Substitutions in a nanobody against a bacterial aldolase

The binder covers a patch of helices, loops and strand on bacterial 2-dehydro-3-deoxy-phosphogluconate aldolase, where hydrophobic side chains lie beside charged ones. All structures and outcomes here are predictions from a structural model, plausible but untested by experiment.

Target sequence: MSIEKIIGLSPIIPVIVIKDVNDAVPLAKALLAGGIDIMEVTLRTNTALKAIELIAKEVPDMNVGAGTVCNEEDLIEAKKVGAKFVFSPGISKELIEASHIHEITLVPGVATASEVMLAQNNDIFFCKLFPASIVGGIKMLKALGGPFPKMRFCPTGGVNLDNMNEFLELENVLCIGGSWIVPDYMLKNKEFDKITQLCKEGLEKIKE

Starting nanobody: EVQLVESGGGLVQAGGSLRLSCVASGIKIKNHRLAWYRQPPGNERDWVATILKSDTDYADSVKGRFTVSRDNAKNTLYLQMNSLEPEDTATYYCWDYLAKIWGQGTLVTVSS

Co-folded model of the target and the binder:
């Protein structure tokens, strides 16, 4: 999936830990019903790859990606199960090269000017700022805008319903990432309709 | 009531120019991903151009001749069409990806 297509999806990217594989398809459908057509399933659990596979096969309108992709093996496994793109919490030359070799789009995480330089020098112009609030949030994004006028960001970490519009007002922010839209207790309790409602509320707040 | 309303269409001779407008009401478009599509007579809608913030993208058939832009203070999306050709004859629609709404369309006819 091209970067241009990813940028054109929902401006809210849910970051999700799936602990019960049976939640995968209902969650993907709940997000779609709420107007969100992209999701990041983290590789933090042994169920994650199967969850991605089920979503990719059974909910084709959902653009499922793998998160917490830290090395080439993670990237290969994510592609095998049908992930359309991968997110990493950081960036390395080796991971960039692996994304080219295995023909899957990488959206790398950055937290410093040096990491942004590495991305830009390898023709990557869309990155996750991670962990966004810890590394300076709005102030960091404004500072990076000067030396890197072409770079675009998805701030992730500490971004929520209360502050996301402050981030989205920045010219170099195209979307935000967050786990708040899929609260763990709602997922554990199978409250998919409430997740759909959170998605609608999040998108309505952006439209304001 | 959320609405998109296109205007600026009309009859123009080949080689001419037109500027289309799409005025939004009931929403603010500032941070929305917006597009122009066109529907030639008897055909399906084709993607023309997209804008998100200051980032733009174009279909190959219009690249270099058309420019998409927005004025956030006027809540308006524009399409500047230069060097028009008869093949550009179509009804032009604006689309808001976030609000998932179409405008009503404005007809552009390019005569030889």

Residues are numbered sequentially along each chain, without an antibody numbering scheme. Each variant is made from, and compared with, the parent sequence, meaning the best design so far.

Variant 1. D55E lengthens an acidic side chain in CDR2 that forms a salt bridge with the target's R152. The variant probably binds the target worse. The model finds no reliable placement for it, so there are no new contacts to explain the loss. The starting sequence remains the parent.

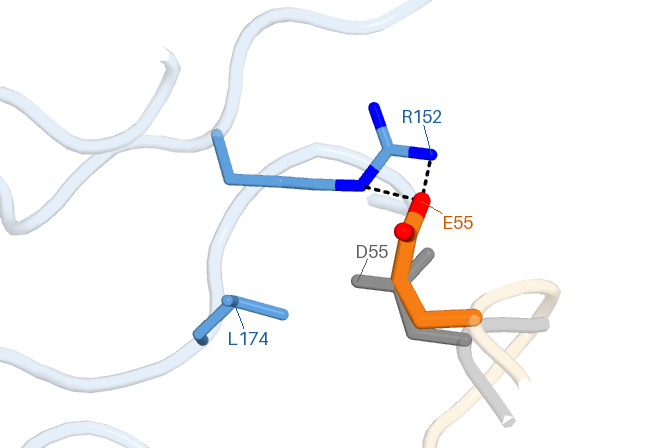
D55E near the target's R152 and L174, with the old side chain in gray, the new one in orange and target residues in blue. Here and below, any dashes link polar atoms that lie close in one sampled model; a bond that most other predictions lack is treated as absent in the text.

Variant 2. L98A shortens a CDR3 leucine that rests against the target's P11, I206 and K207. The substitution is predicted to hurt binding badly and is dropped. The variant has no dependable pose, probably because a methyl group cannot cover the hydrophobic surface that leucine buries.

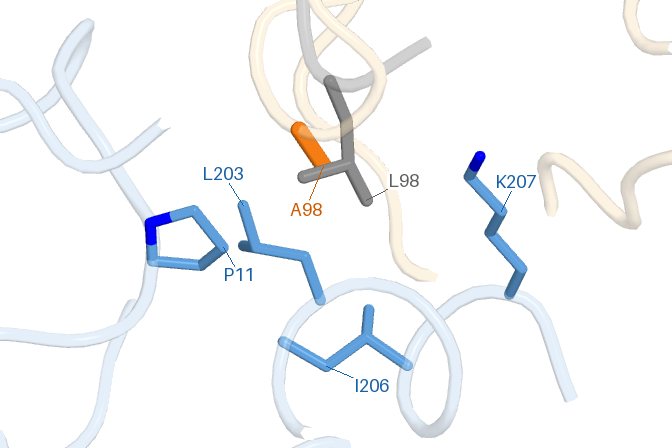
L98A with the target's P11, L203, I206 and K207.

Variant 3. R33A removes a long, positive CDR1 side chain that lies against the target's G8. In the model, this makes for a far better binder, which becomes the parent sequence. A33 touches the target's L9, while the binder's D57 gains contact with K5 and its L98 with L203. Arginine may have been crowding the target's loop and keeping the surfaces apart.

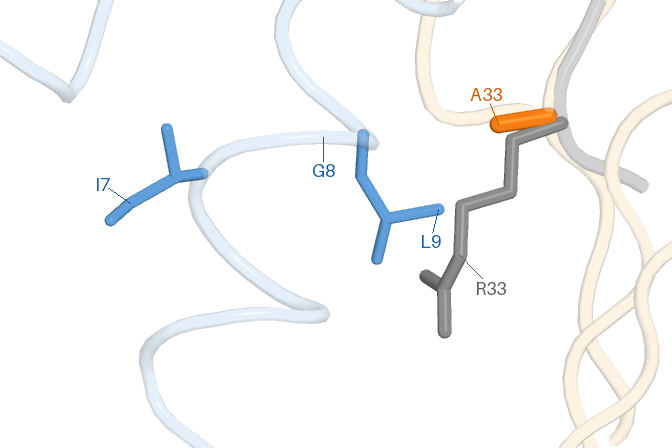
R33A with the target's I7, G8 and L9.

Variant 4. D55E returns, now alongside A33, where the aspartate both leans on the target's R152 and pairs with its charge. The variant probably binds about equally and is not kept. Glutamate preserves both interactions. Its extra length offers no predicted advantage in either parent, though this one appears to tolerate it.

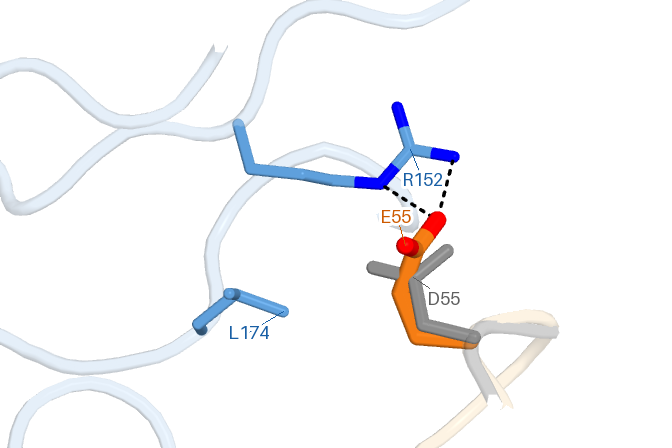
D55E in the A33 background, with the target's R152 and L174.

Variant 5. K100R replaces a CDR3 lysine that touches the target's G35 and hydrogen bonds to its backbone. The change is predicted to neither help nor hurt binding, so lysine stays. Arginine still touches G35, but the hydrogen bond disappears, as does the contact between the binder's L98 and the target's L203. Neither interaction seems decisive here.

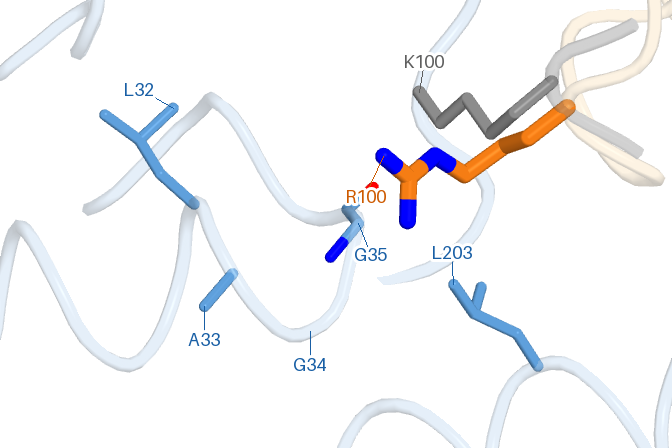
K100R with the target's L32, A33, G34, G35 and L203.

Variant 6. A99L enlarges a CDR3 residue that only grazes the target's K207. The computed result is an essentially unchanged binder, and the parent stands. Leucine makes fuller contact with K207, but covering more of a flexible surface lysine probably earns little.

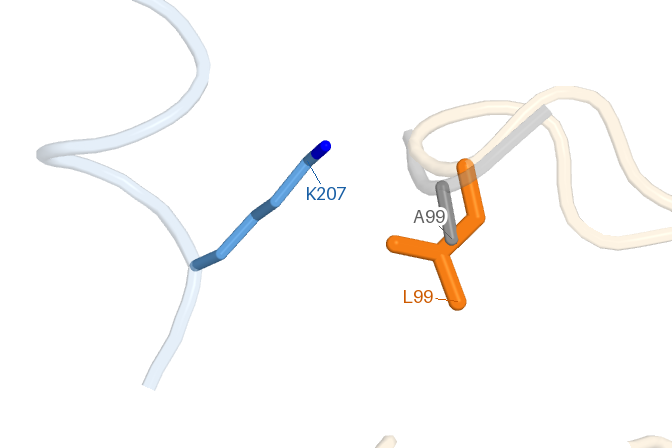
A99L beside the target's K207.

Variant 7. A99P puts proline in place of the same alanine, at the fringe of the target's K207. This variant is expected to bind worse and is set aside. The faint contact is unchanged and does not explain the result. Proline restricts the backbone and lacks an amide hydrogen, which may disturb the loop next to the binder's L98.

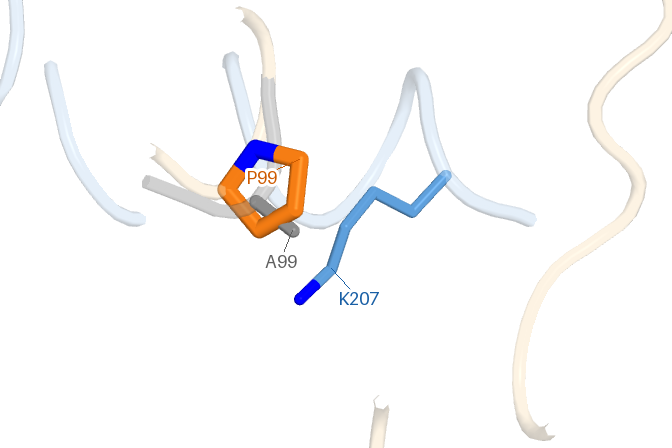
A99P beside the target's K207.

Variant 8. K53R replaces a CDR2 lysine that lies along the target's E171 and hydrogen bonds to the backbone of L168, L170 and V173. The model indicates that this hurts binding, so lysine is retained. Arginine keeps those contacts, but the binder's N31 loses its hydrogen bond to the target's E169. The broad guanidinium group may fit among the carbonyls only by displacing nearby residues.

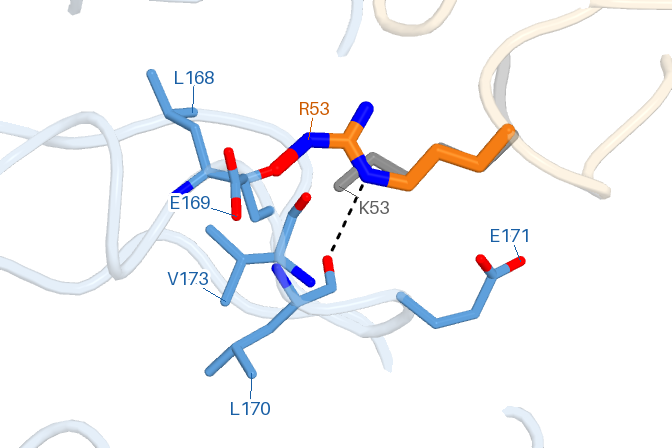
K53R with the target's L168, E169, L170, E171 and V173.

Variant 9. D57A removes a carboxylate in CDR2 that sits against the target's K5. This makes for a better binder in the prediction, and the parent sequence becomes R33A/D57A. The pose shifts, and A57 meets the target's E4. The binder's T50 and L52 now reach the target's I7, and D55 reaches I3, while the binder's Y97 leaves the target's L9. A small, neutral side chain plausibly avoids repulsion from E4 and lets CDR2 settle onto the helix's hydrophobic residues.

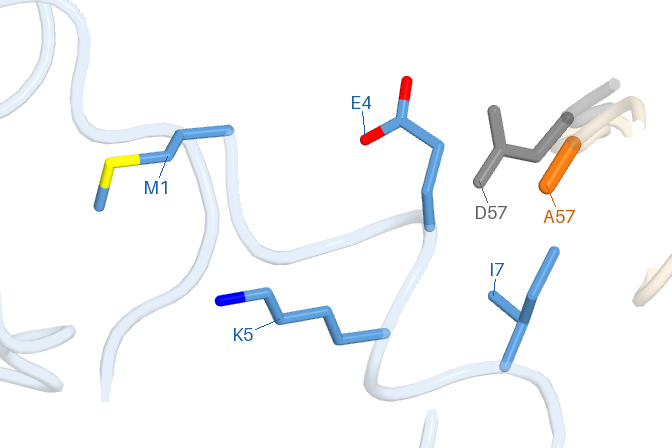
D57A with the target's M1, E4, K5 and I7.

Variant 10. H32D puts a negative charge in place of a CDR1 histidine that rests on the target's K207. The variant is predicted to bind far worse and is discarded. Aspartate forms a salt bridge with K207, but the binder's N31 loses its hydrogen bond to the target's E169, and L98 loses contact with the target's I206. The new charge pair apparently cannot make up for the disturbance on either side.

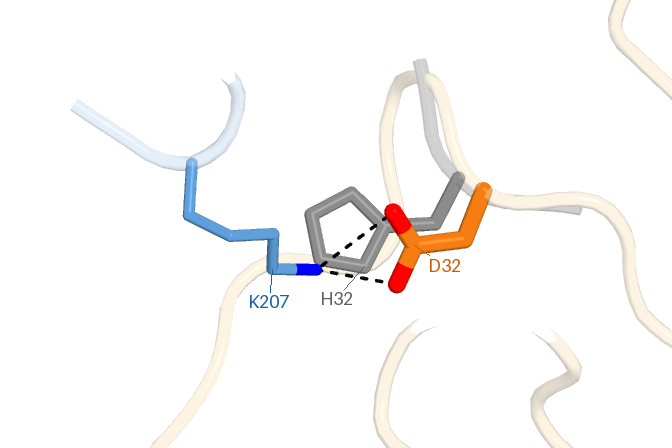
H32D beside the target's K207.

Variant 11. S54I replaces a CDR2 serine that hydrogen bonds to the target's E171 through both backbone and side chain. The computed effect on binding is severely harmful, and serine stays. Isoleucine only brushes the target's R152 and E171, and a new contact between the binder's K100 and the target's G35 does not compensate. The branched side chain has no hydroxyl to offer, and its bulk probably breaks the backbone hydrogen bond too.

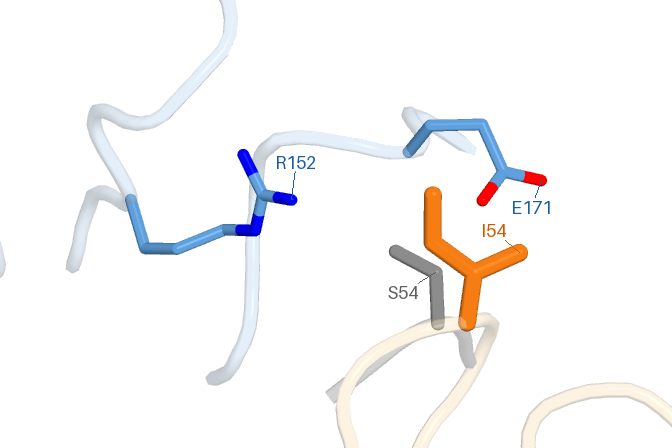
S54I with the target's R152 and E171.

Variant 12. A57P introduces proline where the binder's alanine meets the target's E4. The prediction is a far worse binder, so alanine is kept. The model cannot place the variant with any certainty. Although this position does well without its charge, proline's ring may distort the backbone that supports CDR2.

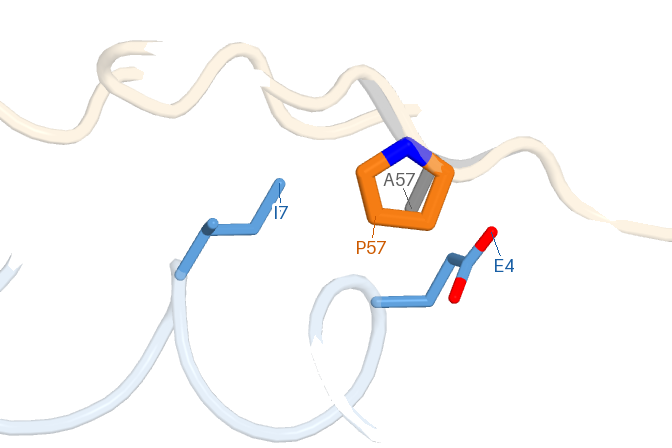
A57P laid onto the parent's pose, with the target's E4 and I7.

Variant 13. A99G strips the methyl group from the alanine that skims the target's K207. The variant probably binds about as well as the parent, which is retained. The contact remains marginal. Taken with the leucine and proline variants, this suggests that side-chain size matters less here than the backbone's freedom to take its shape.

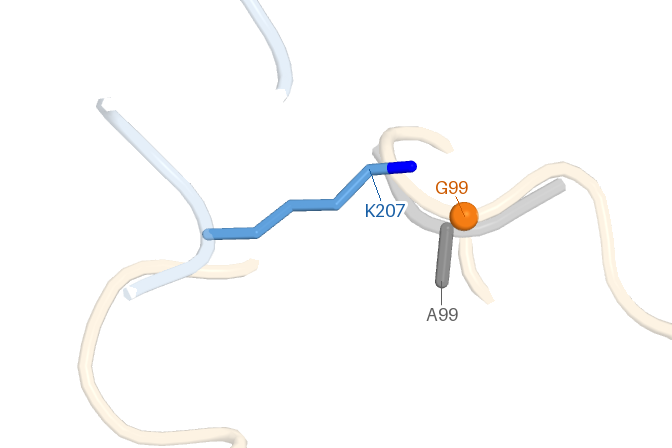
A99G beside the target's K207.

Variant 14. K53R is tried in the R33A/D57A parent, where lysine still lies along the target's E171 and bonds to the backbone of L168, L170 and V173. It is predicted to hurt binding greatly and is not carried forward. This time no credible pose emerges. Both arginine variants suggest that the site selects for lysine's compact tip as well as its charge.

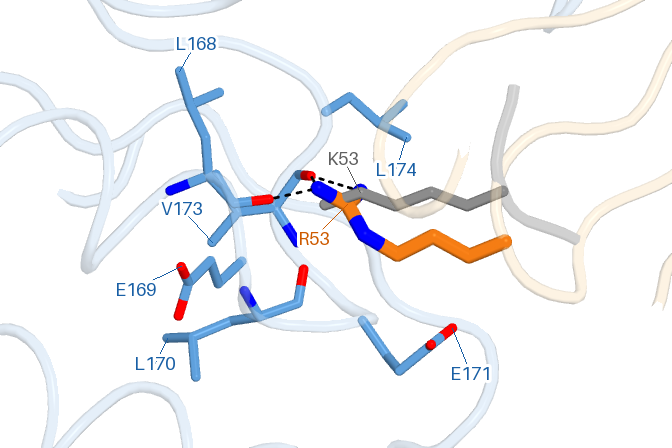
K53R in the R33A/D57A background, with the target's L168, E169, L170, E171, V173 and L174.

Variant 15. L52R puts a charged side chain in place of a CDR2 leucine that contacts the target's I7 and L174. The modelled outcome is a worse binder, and the parent is unchanged. Arginine still touches I7 and hydrogen bonds to the backbone of I7, L9 and L174, but no longer nestles against L174. The new bonds probably do not repay the lost hydrophobic contact and the cost of pulling a charge out of water.

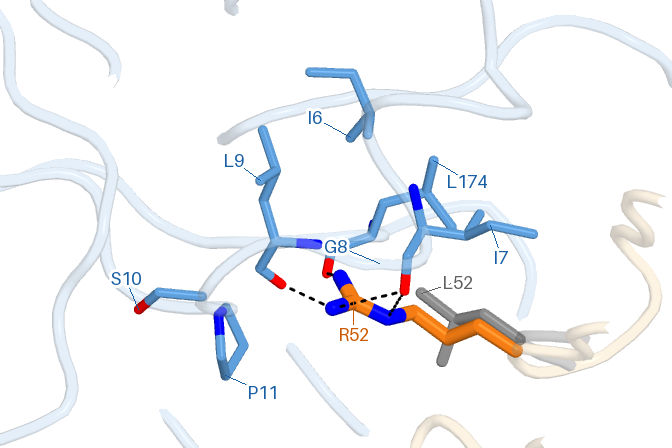
L52R with the target's I7, L9, L174 and neighboring residues.

The best design overall is R33A/D57A. It is predicted to bind far better than the starting nanobody, though its modelled interface is only moderately certain.

Final sequence: EVQLVESGGGLVQAGGSLRLSCVASGIKIKNHALAWYRQPPGNERDWVATILKSDTAYADSVKGRFTVSRDNAKNTLYLQMNSLEPEDTATYYCWDYLAKIWGQGTLVTVSS

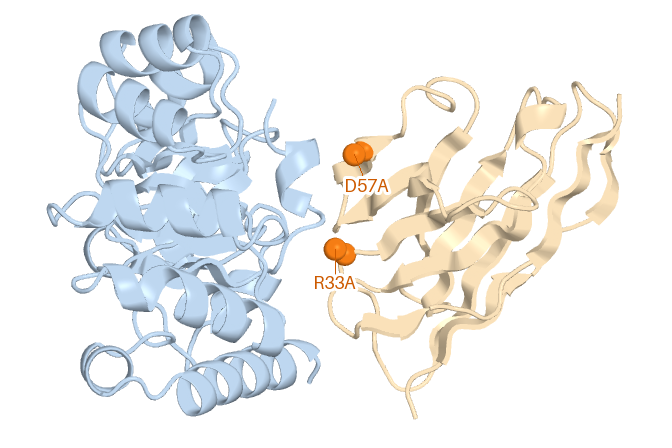
The final complex, with the target in pale blue, the binder in pale orange and the side chains that differ from the start as orange spheres.

Against this target, the predictions favor hydrophobic anchors alongside closely fitted polar groups. The binder's L98 covers the target's P11, L203, I206 and K207, and its L52 covers I7 and L174, so both are best left as leucine. Position 53 favors lysine for the target's backbone carbonyls, and position 54 a small hydrogen-bonding residue for E171. An acid at 55 pairs with the target's R152. In CDR1, K30 and N31 engage the target's E169, and histidine at 32 suits K207 better than aspartate does.

Near the target's N-terminal helix and the loop after it, the predictions favor alanine over the original charged residues at binder positions 33 and 57. Positions 99 and 100 are more permissive. The changes to avoid are proline at 57 or 99, arginine at 52 or 53, hydrophobic bulk at 54, a shortened side chain at 98, and new polar bonds that come at the expense of an existing fit.